# Reading a nanobody interface on dihydroneopterin aldolase

Our target is dihydroneopterin aldolase from Pseudomonadota: MADYTTILDGLEVAMRLGIHPHEAAPQRVRLSVWMTVDYADPPSADAIDEVLDYDFLRDGILAMAAGPGFALQETLVEAIAALCLADPRVRQVRVRSLKPDVYPDAAVGCEIVRTR

Our starting nanobody is: QVQLQESGGGLVAAGGSLRLSCAASGNLSRMLVAGWYRQAPGKERELVASILLNVLTNYADSVKGRFTISRDNAKNTVYLAMASLKPEDTAVYYCAAAGPSGVDVNYLEEEAYNYWGQGTQVTVSS

Computed backbone of the complex, before any changes:
């Protein structure tokens, strides 16, 4: 068994996120994802199909951002975790969502860890 | 290139159920969004349901609680389970899908979808 962590770190998107009227316009959201992936063997053929394709994760997140948005950051991070866990090779996923613009000197957000 | 083919339409009594299937010729797992549209005679085509990557579903208000969209990437198929059918559900139902190109288009809008099936007729008798 070979465990690898695949990382999508600091993807920034604009999306509708929140329940308040001032949050109806898209806001900047910074997303990071860590996927612990269980390959039966270490990659031996130097081929892309032996490892997880993180382009699909990025594209999925971009599609979520282009959609109607989310009321809660918790709902957003759960959706991203579910996307990752749809690949049976993903054993554990950590998702962090930050709103960097809420304060001039701090970002606020939500982080979850989900295990298969 | 994805080609879509619907099946499962037909005539059903009000209160009945149908399950539509949409078989894809290409790799459906590479389609970020799949959806079902319908067009009744004399009306504009409308979104019935959409599903993003087996994760997020959306439904038209008129079908919430009665219709369920799902996709099975292993079988390369998208489904629409329709229950408690009403005469106003009578329409041609179209399967649609969108790939990763142009991911900045709202997938609740028709223009986000690049691939379309030929349509299948659903008729609900009162």
């Amino acid at each position: 068994m070979a465990d690898y962590t695949t990382i999508l770190d600091g993807l920034e998107v604009a999306m509708r996120l929140g329940i308040h009227p001032h949050e109806a316009a898209p806001q900047r959201v910074r997303l990071s994802v860590w996927m612990t992936v269980d390959y039966a063997d270490p990659p031996s053929a130097d081929a892309i199909d032996e490892v997880l394709d993180y382009d699909f994760l990025r594209d999925g997140i971009l599609a979520m951002a282009a959609g109607p948005g989310f009321a809660l950051q918790e709902t957003l991070v759960e959706a991203i975790a579910a996307l990752c866990l749809a690949d049976p090779r993903v054993r554990q996923v950590r998702v962090r969502s930050l709103k960097p613009d809420v304060y001039p000197d701090a970002a606020v957000g939500c982080e979850i860890v989900r295990t298969r | 290139q994805v080609q879509l083919q619907e099946s499962g339409g037909g005539l059903v009594a009000a209160g009945g159920s149908l399950r539509l299937s949409c078989a894809a010729s290409g790799n459906l797992s590479r389609m970020l969004v799949a959806g079902w549209y319908r067009q009744a005679p004399g009306k504009e085509r409308e979104l019935v349901a959409s599903i993003l990557l087996n994760v997020l579903t959306n439904y038209a208000d008129s079908v919430k609680g009665r219709f369920t969209i799902s996709r099975d990437n292993a079988k390369n198929t998208v489904y629409l389970a329709m229950a408690s059918l009403k005469p106003e559900d009578t329409a041609v139902y179209y399967c649609a899908a969108a790939g990763p190109s142009g991911v900045d288009v709202n997938y609740l809008e028709e223009e986000a979808y690049n691939y379309w099936g030929q349509g299948t007729q659903v008729t609900v008798s009162s």

The site is a largely nonpolar patch on the target: a helical stretch from Phe56 to Ala66, a loop carrying Gly67, Pro68 and Phe70, and another helix presenting Ala79, Ala82 and Leu83. The nanobody meets it with all three binding loops, mostly through packing, although its CDR1 Arg30 starts in a salt bridge with target Asp53. We number each chain sequentially, without an antibody scheme.

Every structure and binding effect we discuss is inferred by computation, and none has been observed. Mutated residues always belong to the nanobody, and each step is built on and compared with the best design so far.

## 1. Positions 56, 107 and 108

We begin with threonine in place of Leu56, isoleucine in place of Tyr107 and phenylalanine in place of Leu108. Together they are predicted to weaken binding greatly. Leu56 in CDR2 originally rests against target Phe70 and Ala79, while Tyr107 and Leu108 in CDR3 both meet target Pro68. The variant has no reliable placement, so we cannot apportion blame, and we keep the starting design.

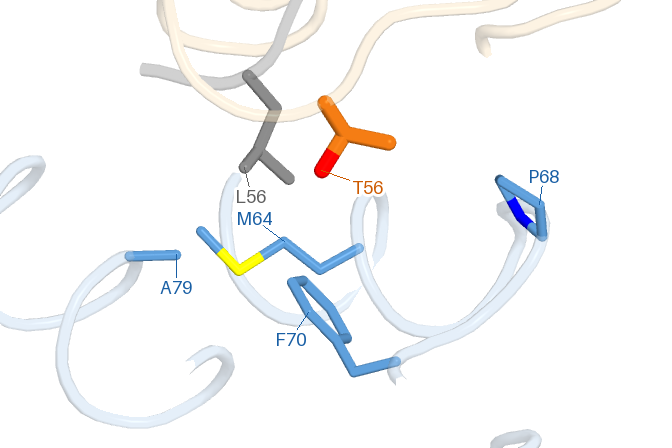
Threonine in place of Leu56 near target Met64, Phe70 and Ala79, with old side chains gray, new ones orange and target residues blue. These views use one predicted model apiece and draw its polar contacts as dashes; the description keeps to bonds found in a majority of the models.

## 2. Position 103

Arginine in place of Val103 comes out behind in the prediction. This CDR3 valine grazes target Asp59, Leu62, Ala63 and Ala66, whereas the arginine variant cannot be positioned with confidence. Despite the nearby aspartate, a long, charged side chain may fit poorly among these nonpolar neighbors.

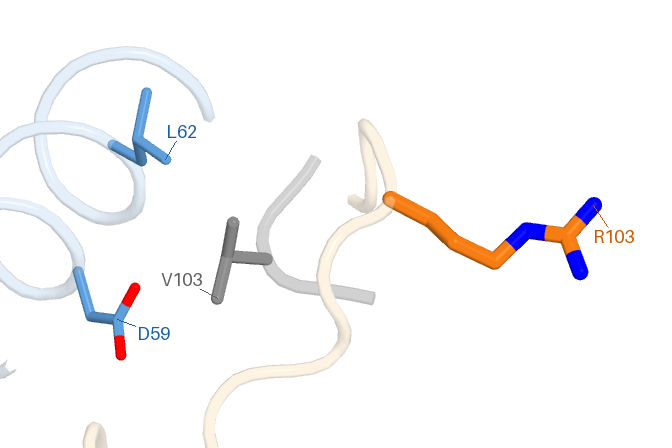
Arginine in place of Val103, overlaid on the earlier pose beside target Asp59 and Leu62.

## 3. Positions 32, 106 and 108

Now take aspartate in place of Leu32, and tyrosine in place of both Asn106 and Leu108. The combination is expected to hurt badly. Leu32 in CDR1 lies against target Phe56 and Asp59, and the other two meet target Gly67 and Pro68. No dependable pose remains. Repulsion between the aspartates is plausible, but so is crowding by the tyrosines.

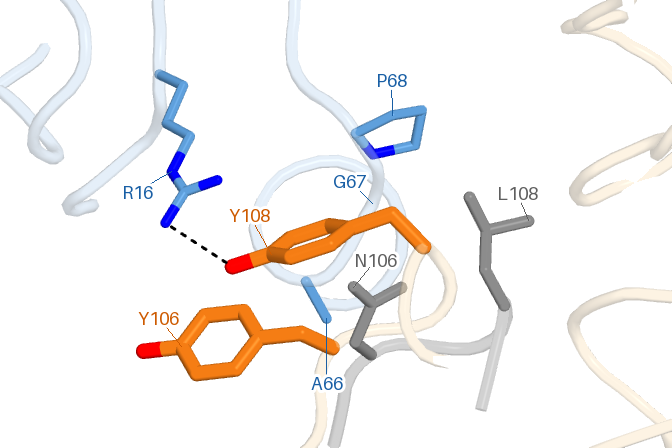
Tyrosines in place of Asn106 and Leu108 near target Ala66, Gly67 and Pro68.

## 4. Positions 32, 104 and 106

With serine in place of Leu32, isoleucine in place of Asp104 and lysine in place of Asn106, the design scores far below the start, and its placement becomes uncertain. Asp104 only brushes target Ala66, so disturbed packing at positions 32 and 106 is a reasonable suspect, though neither is tested alone.

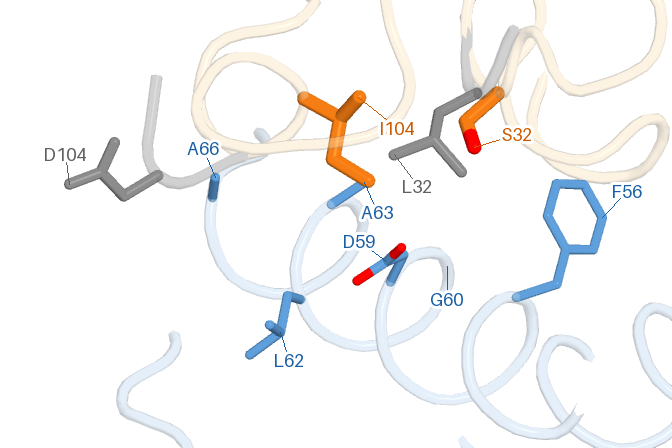
Serine in place of Leu32 and isoleucine in place of Asp104, overlaid on the earlier pose near target Phe56, Asp59 and Ala66.

## 5. Position 107

Phenylalanine in place of Tyr107 is predicted to be severely damaging. The tyrosine lies across target Ala63, Gly67 and Pro68, and removing just its hydroxyl leaves no trustworthy pose. That suggests the hydroxyl matters, although the packing contacts do not tell us why.

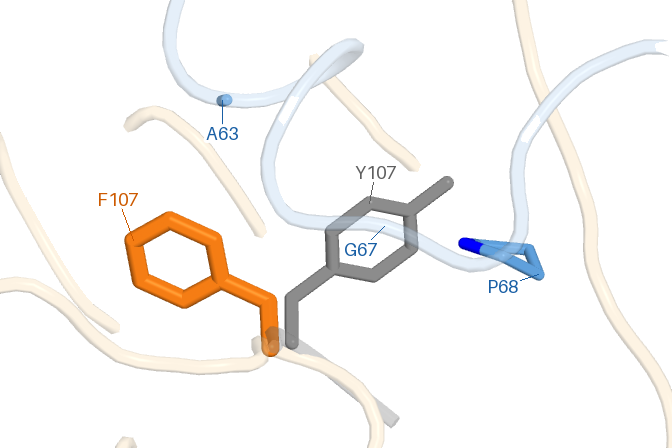
Phenylalanine in place of Tyr107, overlaid on the earlier pose by target Ala63, Gly67 and Pro68.

## 6. Positions 29, 56 and 107

Next come valine in place of Ser29 and tryptophan in place of both Leu56 and Tyr107. This variant comes out behind in the prediction, with no settled pose. Ser29 in CDR1 merely skims target Phe56, but the tryptophans replace well-seated side chains and may be too bulky. Our starting design still stands.

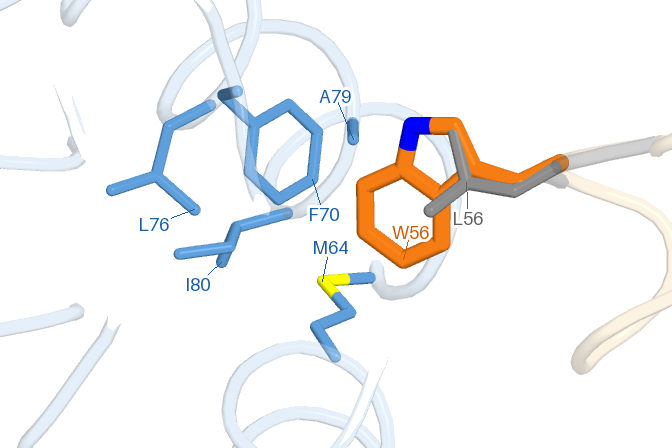
Tryptophan in place of Leu56, overlaid on the earlier pose among target Met64, Phe70 and Ala79.

## 7. Position 102

Asparagine in place of Gly102 is predicted to strengthen binding, and we carry it forward. Neither residue makes lasting contact with the target. However, neighboring Val103 now settles against target Asp59 and Ala63. Asparagine restricts the backbone more than glycine does, so we might infer that it steadies CDR3 in a useful shape.

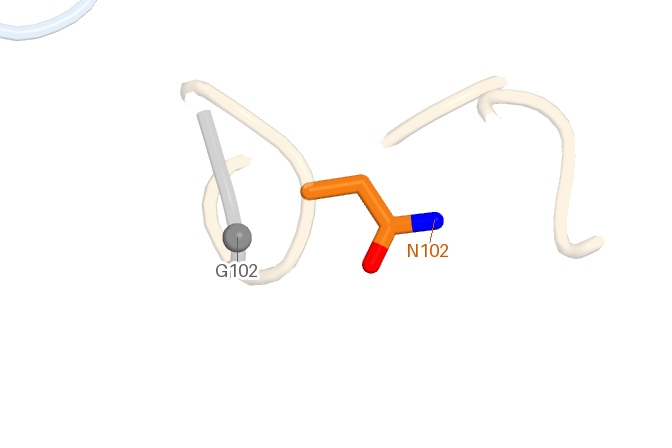
Asparagine in place of Gly102, with no target residue close enough to draw.

## 8. Positions 55, 103 and 107

Tyrosine in place of Val55, alanine in place of Val103 and leucine in place of Tyr107 score far below the best design so far. Val55 in CDR2 nestles against target Ala79, Ala82 and Leu83, where a ring may not fit, and the other mutations shrink side chains that meet target Ala63. Without a credible pose, we cannot separate these effects.

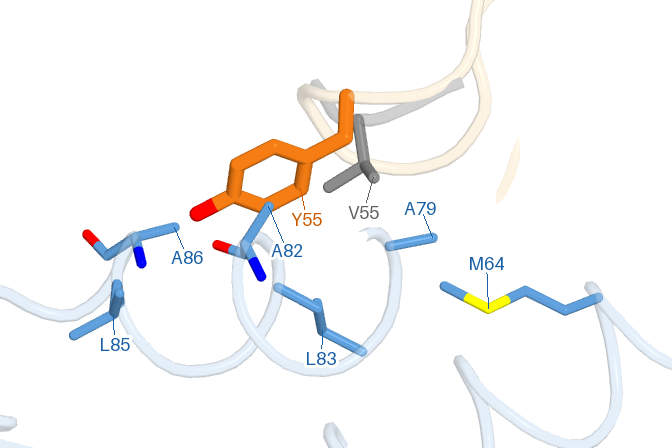
Tyrosine in place of Val55, overlaid on the earlier pose near target Ala79, Ala82 and Leu83.

## 9. Positions 32, 53 and 106

Consider glycine in place of Leu32, tyrosine in place of Leu53 and glutamine in place of Asn106. We get a large predicted weakening of binding. These positions otherwise meet target Asp59, Leu83, and Ala66 with Gly67, respectively, and the variant cannot be placed reliably. Notice that Leu32 and Asn106 again change together, so their roles stay entangled.

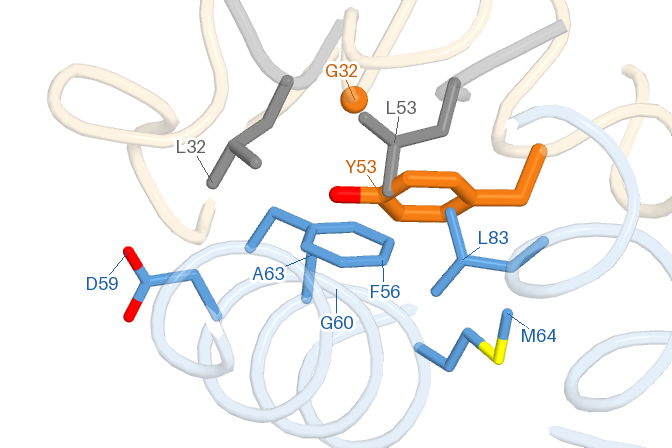
Tyrosine in place of Leu53 and glycine in place of Leu32 near target Phe56, Asp59 and Leu83.

## 10. Positions 53, 105 and 107

Arginine in place of Leu53, isoleucine in place of Val105 and lysine in place of Tyr107 are expected to hurt considerably. Val105 has only a glancing contact with target Ala66, but the other mutations bring charge to nonpolar contacts at target Leu83 and Pro68. The pose becomes doubtful, though losing Tyr107 might be enough to explain that.

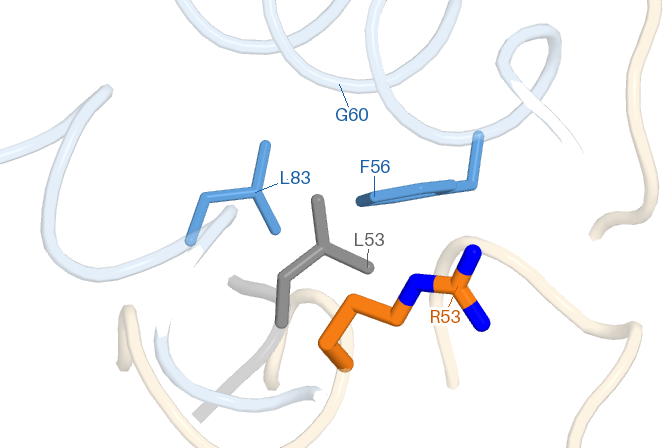
Arginine in place of Leu53 near target Phe56, Gly60 and Leu83.

## 11. Position 98

Methionine in place of Ala98 comes out ahead in the prediction and joins Asn102 in the best design so far. The CDR3 alanine has no persistent target contact, while the longer methionine just reaches target Ala63. It may fill a little space there, but Val103 loses its packing against that same alanine, so the contacts explain the gain only partly.

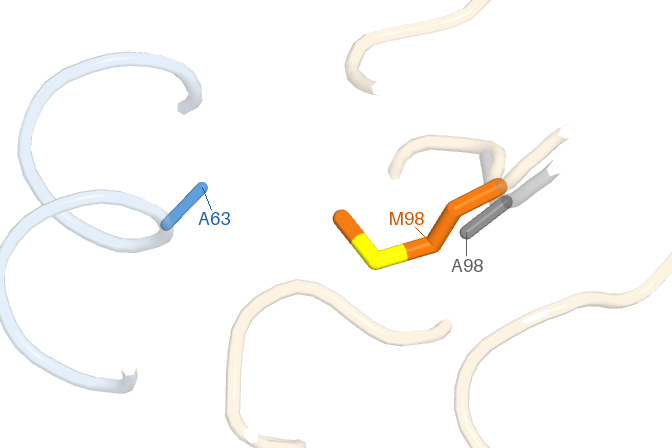
Methionine in place of Ala98 beside target Ala63.

## 12. Positions 53, 104 and 105

Valine in place of Leu53, phenylalanine in place of Asp104 and lysine in place of Val105 are predicted to be tolerated, with essentially no change. Valine keeps leucine's contacts with target Phe56 and Leu83, and lysine, like the valine it replaces, skims target Ala66. Phe104 gains packing on target Leu62, while Asn106 loses target Gly67. These effects may cancel, and we keep none of the mutations.

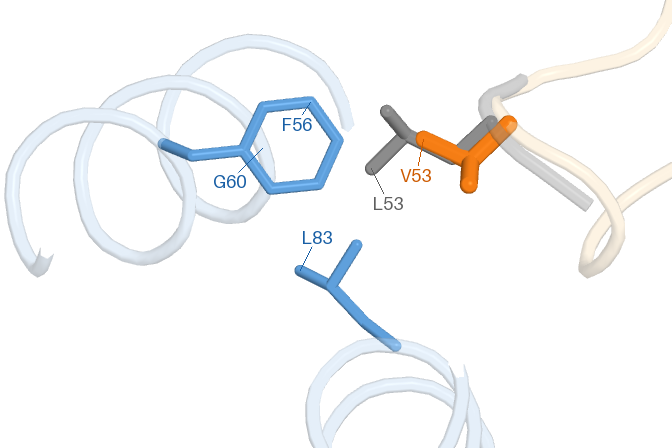
Valine in place of Leu53 near target Phe56, Gly60 and Leu83.

## 13. Positions 53, 58 and 101

Here we have phenylalanine in place of Leu53, and glutamate in place of both Asn58 and Ser101. The trio is expected to help, and all three are retained. Phe53 keeps target Leu83 and trades Phe56 for Gly60, whose lack of a side chain may leave room for a flat ring. Glu58 in CDR2 newly brushes target Pro68, Glu101 in CDR3 makes no lasting contact, and Val103 regains target Ala63. The credit belongs to the combination.

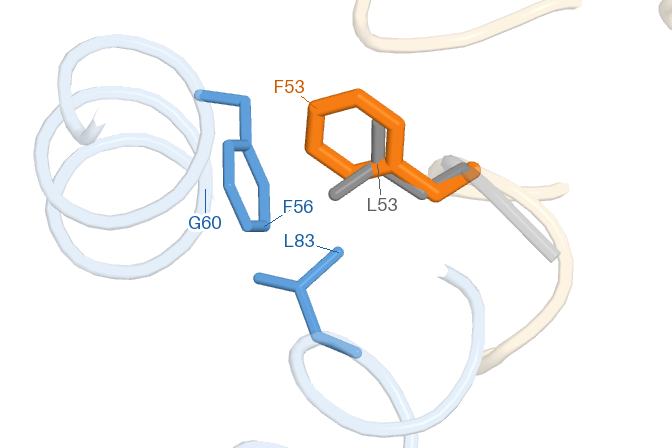
Phenylalanine in place of Leu53 near target Phe56, Gly60 and Leu83.

## 14. Position 100

Histidine in place of Pro100 scores below the best design so far. Both residues only graze target Asp59, but Val103 slips off target Ala63. Proline's rigidity may support the shape of CDR3, although step 11 shows that losing this contact need not mean a worse prediction. We keep the proline.

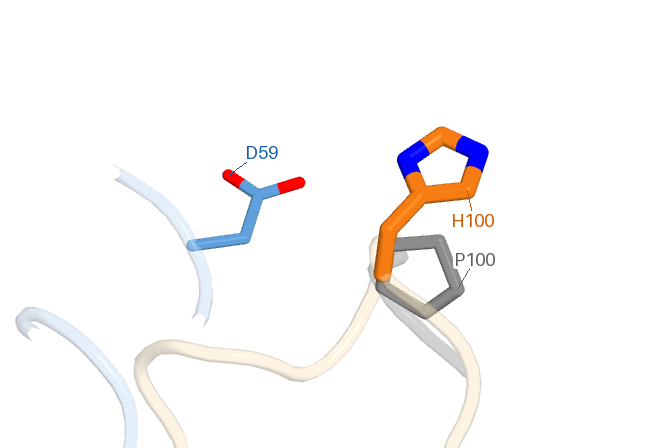
Histidine in place of Pro100 beside target Asp59.

## 15. Position 52

Arginine in place of Leu52 is predicted to weaken binding sharply. The CDR2 leucine sits against target Ala63 and Met64, while arginine holds no stable contact. Phe53 shifts onto those residues and Pro100 closes on target Asp59, but Phe53 and Val55 both leave target Leu83, and Leu56 leaves target Met64. A charge at this nonpolar spot seems to unsettle the whole loop.

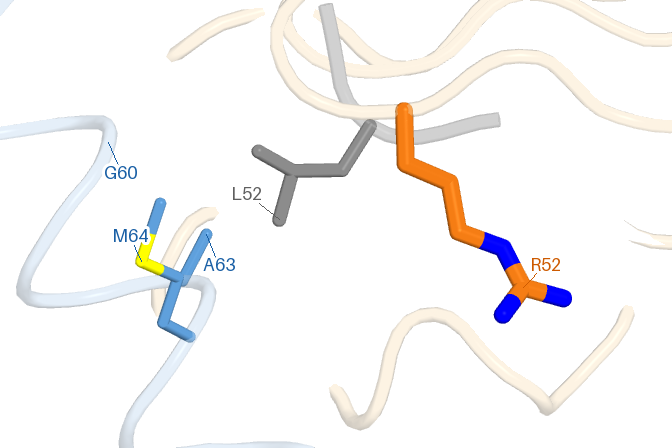
Arginine in place of Leu52 near target Gly60, Ala63 and Met64.

## What this target wants

The best design overall comes from step 13 and carries Phe53, Glu58, Met98, Glu101 and Asn102. It scores far above the start, though its predicted interface is only moderately certain.

Its sequence is: QVQLQESGGGLVAAGGSLRLSCAASGNLSRMLVAGWYRQAPGKERELVASILFNVLTEYADSVKGRFTISRDNAKNTVYLAMASLKPEDTAVYYCAAMGPENVDVNYLEEEAYNYWGQGTQVTVSS

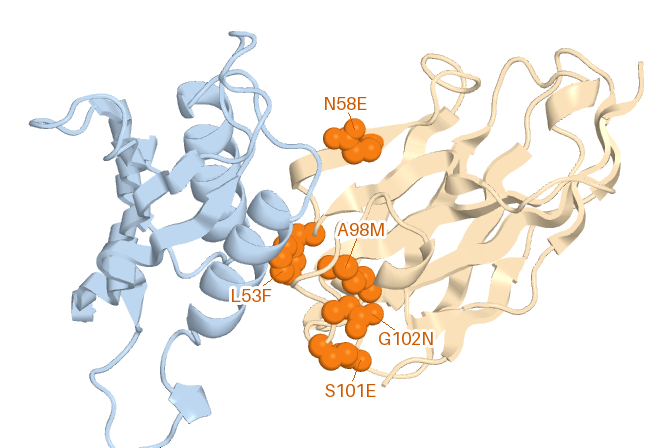
The final complex, with the target pale blue, the nanobody pale orange and side chains that differ from the start as orange spheres.

The predictions favor a nonpolar CDR2: Leu52 on target Ala63 and Met64, Val55 on target Ala79, Ala82 and Leu83, and Leu56 on target Met64, Phe70 and Ala79. Position 53, facing target Leu83, accepts leucine, valine or phenylalanine in the combinations tried.

In CDR3, they favor Tyr107, hydroxyl included, over target Ala63, Gly67 and Pro68, and compact Val103 against target Asp59, Leu62 and Ala63. Asn102, Pro100 and Met98 appear useful despite little or no direct contact. Leu32 on target Asp59, and Asn106 and Leu108 along the target's Gly67 and Pro68, are worth preserving, though they and Val55 and Leu56 are only ever mutated in groups.

The predictions argue most clearly against replacing Tyr107, even conservatively, and against putting arginine at the nonpolar contacts made by nanobody positions 52 and 103.